# Designing a minibinder against a metallophosphoesterase

The site on this metallophosphoesterase from Pseudomonadota poses a problem of mixed chemistry. Arginines, histidines and glutamates lie among exposed aromatic side chains, so a binder must cover nonpolar surface while supplying partners for the polar groups it shields from water. Every structure described here, and every rise, fall or lack of change in affinity, is a computational estimate, not a measurement.

Target sequence (possibly one domain of the protein): MLGFFRKRRDPTPPTIPPSTPPGTRIYAVGDIHGRYDLLLALQEKILADATEQANVHKIAIYLGDYIDRGPDSRKVVEHLHSNPLPDFTSIHLMGNHEQSMLRFIRTPEHHANWLQFGGLATLTSYGVGSSALGSDTELIQMARELEMQIPEPERVFLERLETYRVFGDYLFVHAGIRPGRPLESQEVEDLFWIREDFLRHTKPYSHVVVHGHHVTEEPVVRDNRIGIDTGAFATGCLTCLVLDGEARRFIDTREPETID

Starting 91-residue minibinder: MTLKVKLNGKEFTFNVKNDKDLKRYARRLFLEFMDAMEDLLYKGISGGKLSLDFDSDSDSEDSEELKKNFLRYFLSFLDKFFFENILRRFQ

Predicted complex (target, then binder):
């Protein structure tokens, strides 16, 4: 019954391996969540790796979730804004935690849930006192104080975080995309919050999606996506995906003979 | 020995061979709990509740001690997260 209801041969076209733009190396960094110590350690490794090839265009792209949960959100934001890796093009995406903080600053009485999923750590890092059982008046006061404690250049930096970026055959985004929608029609909430609908989808997109948001013990590589959130705030493992032409590899903050 | 854990309707089966495995699996469950809590709070409580149910492949005293030690590790991850968020404000 070979080919009874099909053509004699399935004309599957050859797959062209995904690639970065010519002469371009990309360093994509997963969720940091206030681990300034891990950010510094990872950037040291990125810089050392990059010096081995002086003649490439180097991109560092940070996938969002810089704040919350970990202890040093303020320092992470300050560092990303003020101390970019030298001779890199640095791209900073917005995560759902940055979106939540900005919404809390603007309308705190409607976004108090942020305090419950990591925002107290961020308030603490900026020296903002908090009440766990805040009235609307207390929430408004906390939001006002937080806005005052964030230097204006860093507030502008946070407000201008990008929603996604494309380089070559790769799409970089915090959470993912909704299957079946063109990139330009994606809902902003999906770009920052999607989980199972994106993670379960196995068919190709127009790009291979590099994302964070969903925590795994090791990076996840599928035909259509690469997940690099390795839970740094709890594991001590901050992961970087290195893309260079068709080549893919990982750098992380674990020491050789890892102890965790 | 196996430990079965249900978090918010999602089942996990852990094959525990030693204490290092136990700690690692408790950390994984903690990370899943954090994601589940975040999603619940984002959706505005129209969703479910967070629940943890434990089961094992036997009702022995060793099985009960395994559950206790797993829970101790899980709660220590929660406690460490809470401690870091509170005490860091005084530094």
């Amino acid at each position: 019954m070979l080919g009874f209801f099909r053509k004699r041969r399935d004309p599957t076209p050859p797959t062209i391996p995904p690639s970065t733009p010519p002469g371009t190396r990309i360093y994509a960094v997963g969720d940091i969540h206030g681990r300034y110590d891990l950010l510094l350690a990872l950037q040291e490794k990125i810089l050392a790796d990059a010096t081995e090839q002086a003649n490439v265009h180097k991109i560092a792209i940070y996938l969002g979730d810089y704040i919350d949960r970990g202890p040093d959100s303020r320092k992470v934001v300050e560092h990303l804004h003020s101390n970019p890796l030298p001779d890199f093009t640095s791209i900073h995406l917005m995560g759902n935690h940055e979106q939540s903080m900005l919404r809390f600053i603007r309308t705190p009485e409607h976004h108090a849930n942020w305090l419950q999923f990591g925002g107290l750590a961020t308030l603490t890092s900026y020296g903002v006192g908090s009440s766990a059982l805040g009235s609307d008046t207390e929430l408004i006061q906390m939001a006002r104080e937080l806005e005052m404690q964030i230097p204006e250049p860093e507030r502008v930096f946070l407000e201008r975080l990008e929603t996604y970026r494309v380089f070559g055959d790769y799409l970089f985004v915090h959470a993912g995309i909704r299957p079946g929608r063109p990139l330009e029609s994606q809902e902003v909430e999906d770009l920052f919050w999607i989980r199972e609908d994106f993670l379960r989808h196995t068919k190709p997109y127009s790009h291979v999606v590099v994302h964070g948001h969903h925590v795994t013990e090791e990076p996840v590589v599928r035909d259509n996506r690469i997940g690099i959130d390795t839970g740094a705030f709890a594991t001590g493992c901050l992961t970087c995906l290195v893309l260079d032409g068709e080549a893919r590899r990982f750098i992380d903050t674990r020491e050789p003979e890892t102890i965790d | 020995m196996t430990l079965k854990v249900k978090l918010n309707g999602k089942e996990f089966t852990f094959n525990v061979k030693n204490d290092k495995d136990l700690k690692r699996y408790a950390r994984r469950l903690f990370l899943e709990f954090m994601d589940a809590m975040e999603d619940l709070l984002y959706k505005g409580i129209s969703g479910g509740k967070l629940s943890l149910d434990f089961d094992s492949d036997s009702d022995s005293e060793d099985s009960e001690e395994l559950k206790k030690n797993f829970l101790r590790y899980f709660l220590s991850f929660l406690d460490k997260f809470f401690f870091e968020n509170i005490l860091r404000r005084f530094q």

The binder's first helix makes most of the initial contacts. Its Phe30, Leu31 and Met34 gather around the target's Phe233, while its Asp35, Glu38 and Asp39 pair with the target's Arg195. Each step alters the template, meaning the best design so far, and is compared with it.

## Step 1. Positions 30, 35, 38 and 41

Changing phenylalanine 30 to isoleucine, aspartate 35 to serine, glutamate 38 to alanine and leucine 41 to isoleucine makes predicted affinity fall sharply. The binder's Glu38 had formed salt bridges with the target's Arg69 and Arg195 and hydrogen bonds with Asn96 and His97; alanine merely touches the target's Phe117. Ser35 offers Arg195 a hydrogen bond but no charge, Ile30 and Ile41 each lose contacts, and the pose shifts. Removing the carboxylates is a likely cause, though no substitution is isolated.

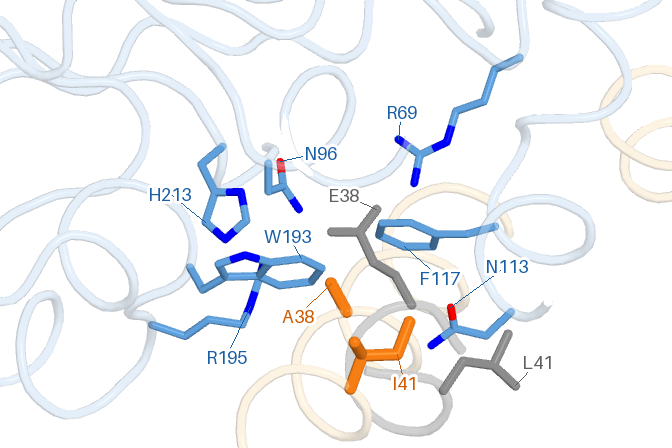
Glutamate 38 to alanine and leucine 41 to isoleucine near the target's Arg69, Phe117 and Arg195, with old side chains gray, new ones orange and target residues blue. Only one of the repeated predictions is pictured each time, with dashes for its possible hydrogen bonds; some don't hold up in repeat predictions, and the text doesn't count them.

## Step 2. Positions 38 and 88

With glutamate 38 to tyrosine and arginine 88 to asparagine, the predicted effect is strongly negative. No reliable pose emerges, so the new contacts are unknown. A bulky, neutral ring is probably a poor replacement for a carboxylate between target arginines, but the binder also gives up the charge with which Arg88, in its third helix, paired with the target's Asp72.

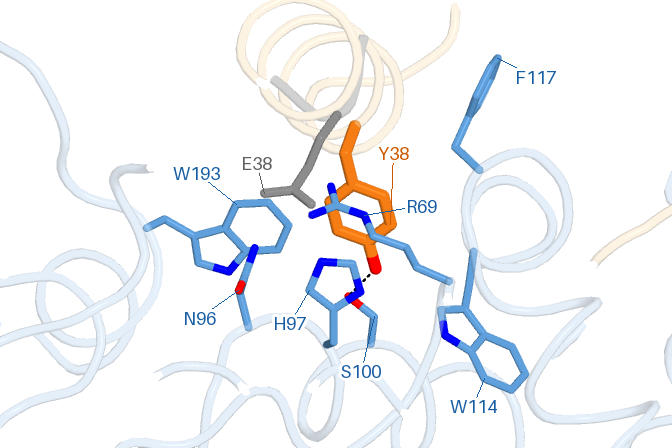
Glutamate 38 to tyrosine beside the target's Arg69, Asn96, His97 and Trp193.

## Step 3. Positions 41 and 42

Predicted affinity falls with leucine 41 to methionine and tyrosine 42 to aspartate. The binder's Met41 still meets the target's Phe117 but loses the contact with Gln116 and the backbone hydrogen bond to Asn113. Asp42 stays against the target's Trp193, yet brings a negative charge close to Glu189. Repulsion there may contribute.

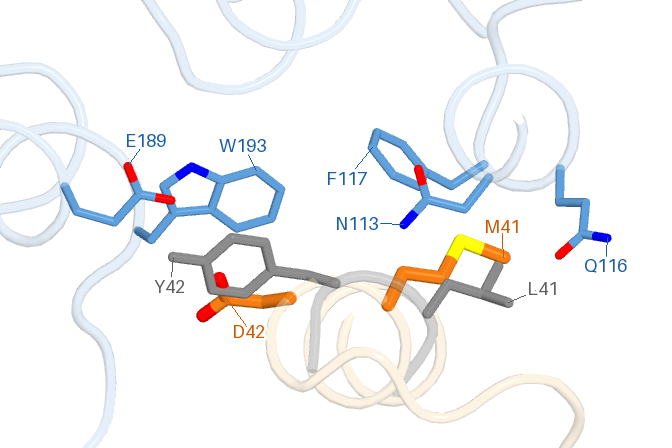
Leucine 41 to methionine and tyrosine 42 to aspartate, with the target's Asn113, Phe117, Glu189 and Trp193.

## Step 4. Positions 23 and 35

Lysine 23 to tyrosine and aspartate 35 to glutamate have a positive predicted effect. Position 23 makes no steady contact in either form. Glu35, one methylene longer than aspartate, keeps the salt bridge to the target's Arg195 and adds hydrogen bonds to His214 and the backbone of Val215. The same charge with greater reach is the likelier explanation. Both substitutions enter the template.

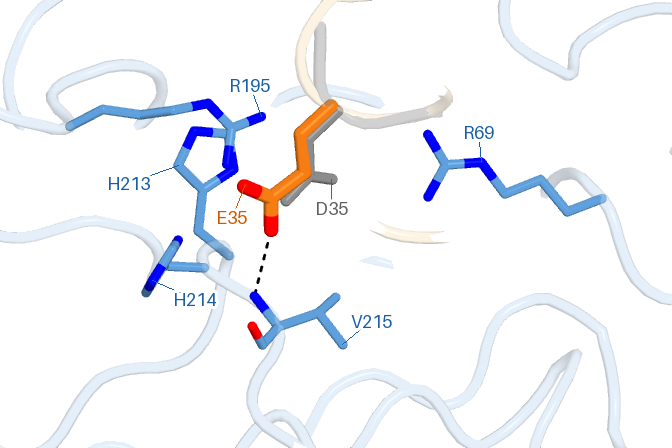
Aspartate 35 to glutamate beside the target's Arg195, His214 and Val215.

## Step 5. Positions 35 and 39

When glutamate 35 to leucine is combined with aspartate 39 to serine, predicted affinity falls steeply. Both new side chains touch the target's Arg195, but neither can balance its charge, and leucine cannot make the hydrogen bonds of Glu35. The binder's Glu38 loses its bridge to this arginine too. Simply covering Arg195 appears to be insufficient.

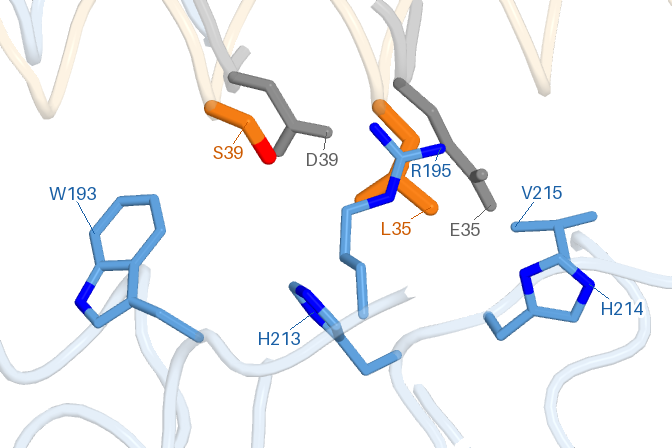
Glutamate 35 to leucine and aspartate 39 to serine around the target's Arg195 and His214.

## Step 6. Positions 42 and 81

Predicted affinity rises with tyrosine 42 to histidine and phenylalanine 81 to tyrosine. Like the tyrosine in the current template, His42 hydrogen-bonds to the target's Glu189 and rests against Trp193. The clearer change is in the binder's second helix, where Phe81 touched only the target's Arg69. Tyr81 also reaches Phe233 and hydrogen-bonds to its backbone, suggesting that the added hydroxyl is useful. The pair is carried forward.

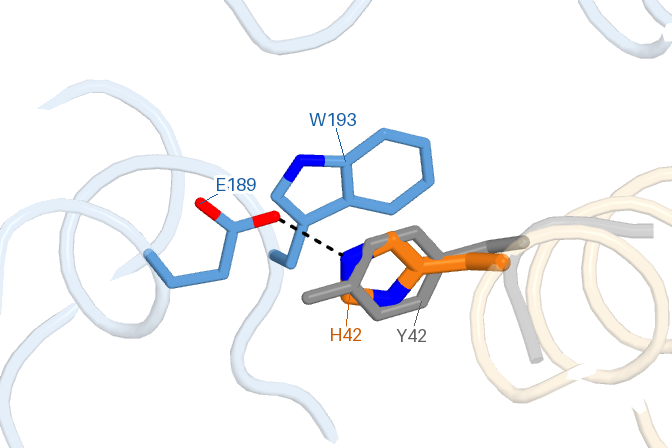
Tyrosine 42 to histidine next to the target's Glu189 and Trp193.

## Step 7. Positions 36 and 41

Alanine 36 to isoleucine and leucine 41 to alanine leave predicted affinity essentially unchanged. Neither residue at 36 engages the target. Although the pose shifts, the binder's Ala41 still touches the target's Phe117 and keeps the hydrogen bond to Asn113, which comes from the binder's backbone and needs no large side chain. The template stays as it is.

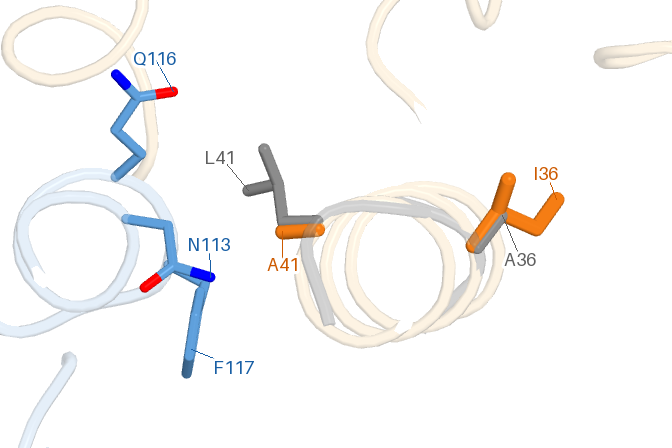
Leucine 41 to alanine and alanine 36 to isoleucine, with the target's Asn113, Gln116 and Phe117.

## Step 8. Positions 37 and 41

The predicted effect of methionine 37 to histidine with leucine 41 to alanine is neutral. Met37 lay against the target's Gln116 and Phe117; histidine keeps the Phe117 contact and hydrogen-bonds to the Gln116 backbone. The pose shifts, and the binder's Met34 leaves the target's Phe233, so gains and losses may cancel. Ala41 again seems tolerated, but neither substitution is kept.

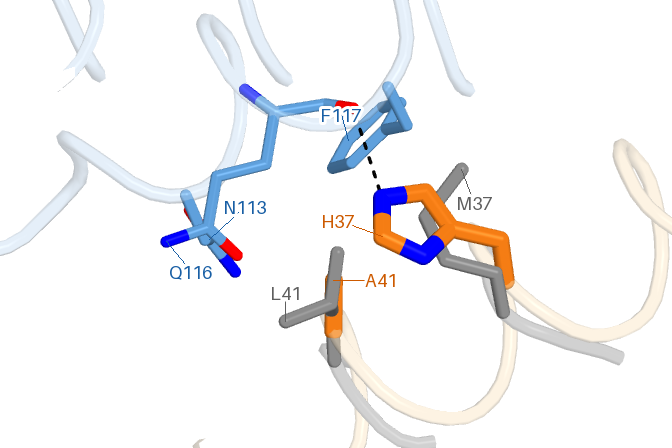
Leucine 41 to alanine and methionine 37 to histidine near the target's Gln116 and Phe117.

## Step 9. Positions 76 and 83

Serine 76 to lysine and phenylalanine 83 to proline make little difference to predicted affinity. The binder's Lys76 only grazes the target's Asp260. In the binder's loop, Pro83 trades phenylalanine's contacts with the target's Gln116 and Phe117 for one with Leu120. New contacts also form at the target's Glu257 and Ile259, without evident benefit, and the template is retained.

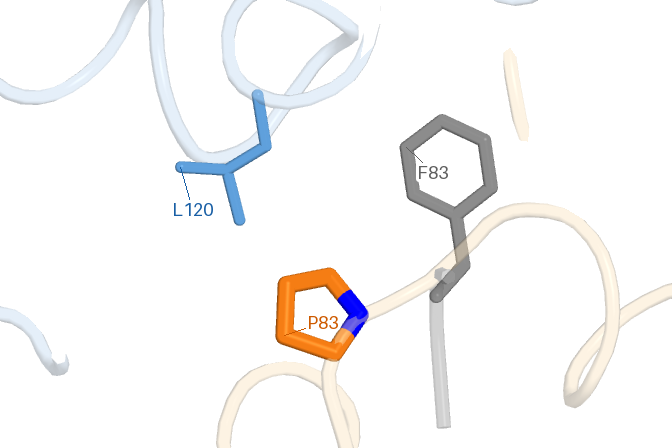
Phenylalanine 83 to proline near the target's Leu120, with the old binder superimposed on the new pose.

## Step 10. Positions 14, 20, 46 and 83

Together, phenylalanine 14 to arginine, lysine 20 to leucine, serine 46 to proline and phenylalanine 83 to proline raise predicted affinity. Position 14, on the binder's second strand, goes from no steady contact to a salt bridge with the target's Glu217, and the binder's Arg24 pairs with Glu257. Leu20 and Pro83 only brush the target, and Pro46 stays clear. Since Pro83 brought no gain alongside Lys76, charge pairing on this acidic flank is a plausible, unproven explanation. All four join the template.

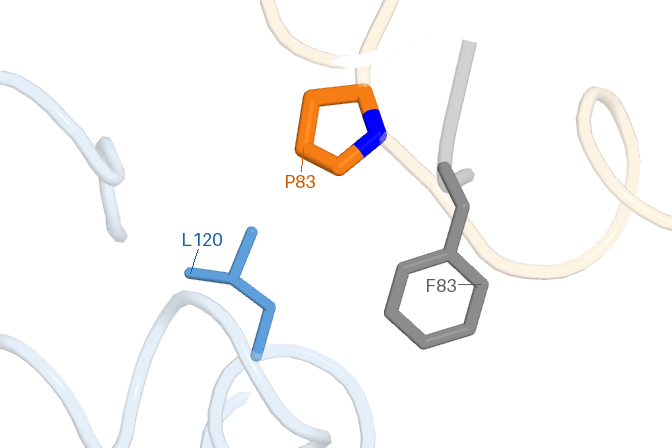
Phenylalanine 83 to proline, with the target's Leu120 drawn and the old binder overlaid on the new pose.

## Step 11. Positions 30, 31, 34 and 38

A large fall in predicted affinity follows phenylalanine 30 to tyrosine, leucine 31 to methionine, methionine 34 to lysine and glutamate 38 to serine. The binder cannot be placed with confidence. These substitutions alter the nonpolar group around the target's Phe233, remove the Glu38 carboxylate and put a positive charge where Met34 touched the target's Arg69. Any of these could be responsible.

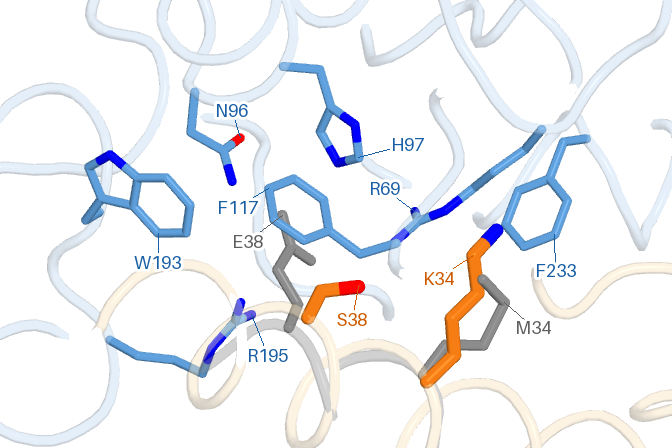
Glutamate 38 to serine and methionine 34 to lysine near the target's Arg69, Arg195 and Phe233, with the variant laid onto the earlier design's pose.

## Step 12. Positions 48 and 85

Predicted affinity holds level with glycine 48 to alanine and asparagine 85 to phenylalanine. Binder loop position 48 has no steady target contact before or after. Asn85 only skimmed the target's Leu133, and phenylalanine finds no lasting partner, so its added nonpolar surface apparently goes unused. Neither is adopted.

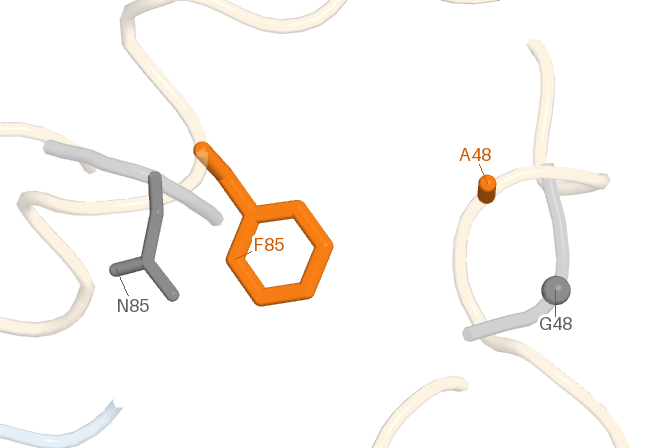
Asparagine 85 to phenylalanine and glycine 48 to alanine, with the old binder laid onto the new pose and no target residue near enough to draw.

## Step 13. Positions 14, 31, 35 and 89

For arginine 14 to tyrosine, leucine 31 to aspartate, glutamate 35 to aspartate and arginine 89 to valine, the predicted effect is severely negative. The pose is too uncertain to read contacts from. Aspartate at 31 is a suspect, because it puts charge where leucine met the target's Val215 and Phe233. However, the binder also loses the charge of Arg14 and the reach of Glu35.

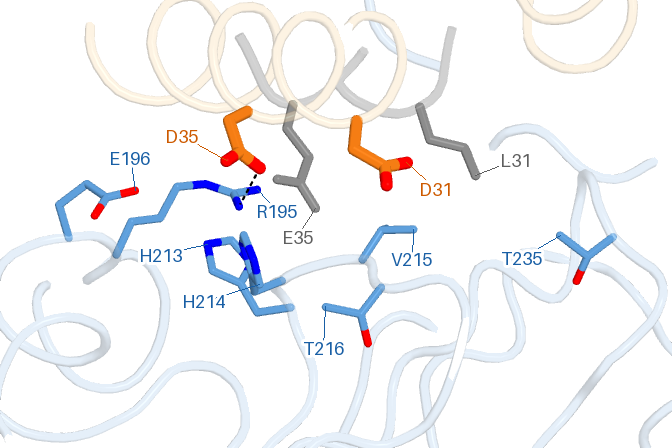
Glutamate 35 to aspartate and leucine 31 to aspartate near the target's Arg195, His214 and Val215.

## Step 14. Positions 24 and 28

Arginine 24 to methionine and arginine 28 to glutamine are roughly neutral for predicted affinity. Met24 touches the target's Glu257 without the former salt bridge, while Gln28 gives up arginine's contact with Glu217 and its hydrogen bond to the Val215 backbone. These interactions appear dispensable, perhaps because water competes for them. The template remains unchanged.

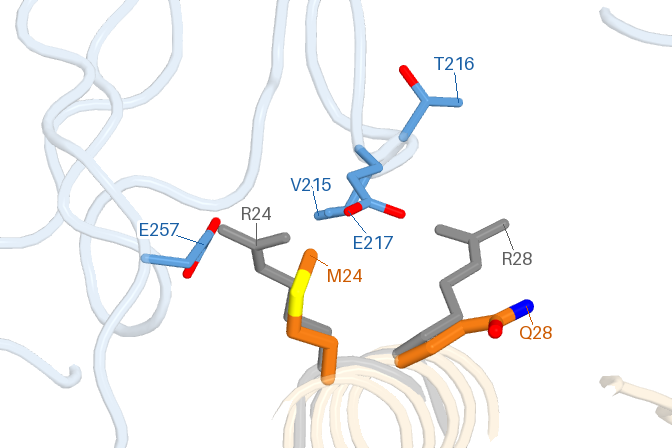
Arginine 24 to methionine and arginine 28 to glutamine, with the target's Val215, Glu217 and Glu257.

## Step 15. Positions 30, 31, 35 and 89

Predicted affinity falls heavily with phenylalanine 30 to asparagine, leucine 31 to tryptophan, glutamate 35 to leucine and arginine 89 to leucine. The binder's Trp31 spreads across the target from Val215 to Thr235, but neither it nor Asn30 contacts Phe233. Leu35 again forfeits glutamate's salt bridge and hydrogen bonds, while position 89 remains marginal. Broader contact from one large residue does not seem to compensate.

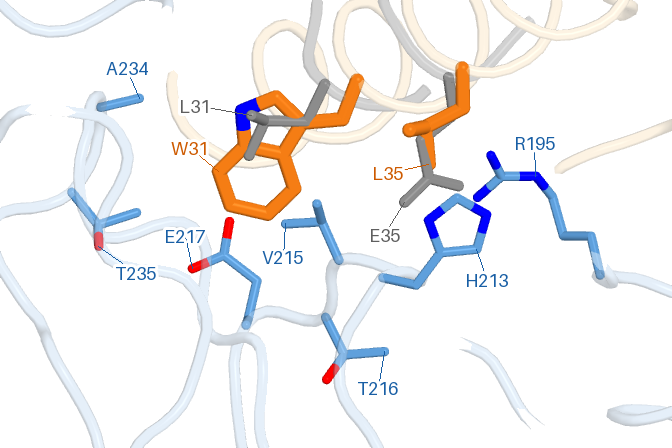
Leucine 31 to tryptophan and glutamate 35 to leucine among the target's Arg195, Val215, Glu217 and Thr235.

## Step 16. Positions 10, 14, 19 and 38

Lysine 10 to leucine, arginine 14 to phenylalanine, aspartate 19 to serine and glutamate 38 to aspartate lower predicted affinity. The binder's Asp38 still pairs with the target's Arg69 but no longer reaches Arg195, Asn96 or His97, suggesting that length matters as well as charge. The Arg14 salt bridge also disappears, and contacts at positions 10 and 19 fade, so the cause may be shared.

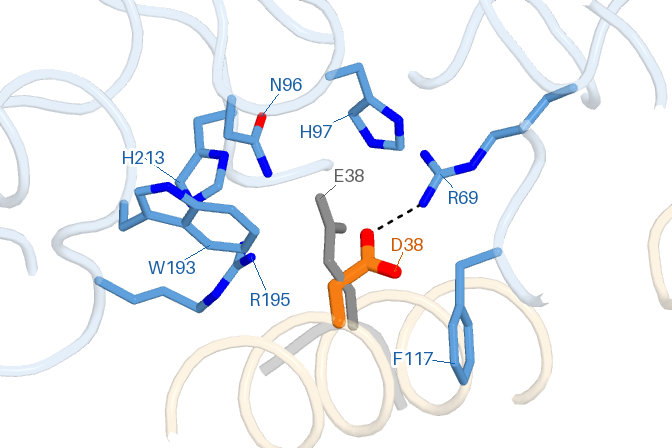
Glutamate 38 to aspartate among the target's Arg69, Asn96, His97 and Arg195.

## Step 17. Positions 27 and 31

The predicted effect is negative for arginine 27 to glycine with leucine 31 to isoleucine. Ile31 preserves leucine's contacts with the target's Val215 and Phe233. Arg27 had lain along the target's Ala234 and Thr235 and paired with Glu257, and glycine does neither. Glycine also tends to destabilize helices, making it the likelier cause.

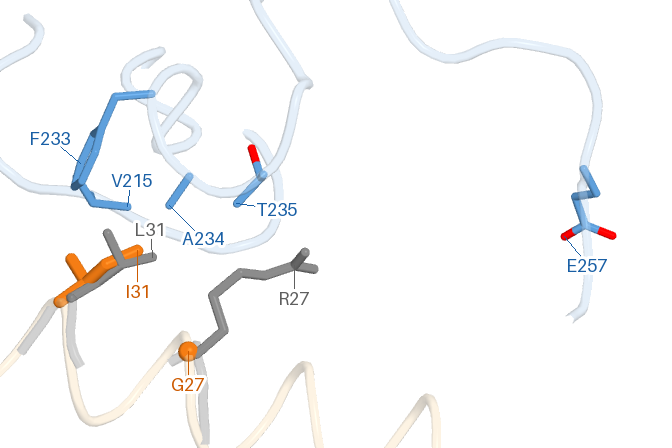
Leucine 31 to isoleucine and arginine 27 to glycine, with the target's Val215, Phe233, Thr235 and Glu257.

## The resulting design

The best design is the template from step 10, carrying the substitutions of steps 4, 6 and 10. Its predicted affinity is far above that of the starting design, and its interface is modelled with confidence.

Final sequence: MTLKVKLNGKEFTRNVKNDLDLYRYARRLFLEFMEAMEDLLHKGIPGGKLSLDFDSDSDSEDSEELKKNFLRYFLSFLDKYFPENILRRFQ

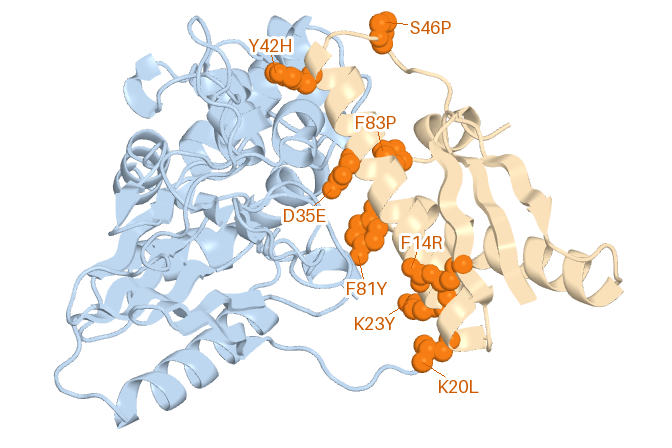
The whole final complex, with the target pale blue, the binder pale orange and side chains that differ from the start shown as orange spheres.

## What the predictions favor

Most lessons are inferred from combined substitutions, but they agree on an acidic helix face. The predictions favor glutamate at binder positions 35 and 38, supported by Asp39. These balance the target's Arg195 and Arg69, and the glutamates are long enough to reach hydrogen-bonding partners beyond them.

Beside this polar center, the target's Phe233 suits the binder's nonpolar Phe30, Leu31 and Met34, with Tyr81 bonding to the target backbone. At binder position 42, a ring that can hydrogen-bond fits the target's Trp193 and Glu189. Arginines at 14 and 27 complement the target's Glu217 and Glu257. Binder positions 24, 28, 48 and 85 appear more permissive, and 41 tolerates alanine.

The predictions argue against shortening or neutralizing the central glutamates, placing charge in the nonpolar group, bringing an acid near the target's Glu189, and stripping binder position 27 of its side chain.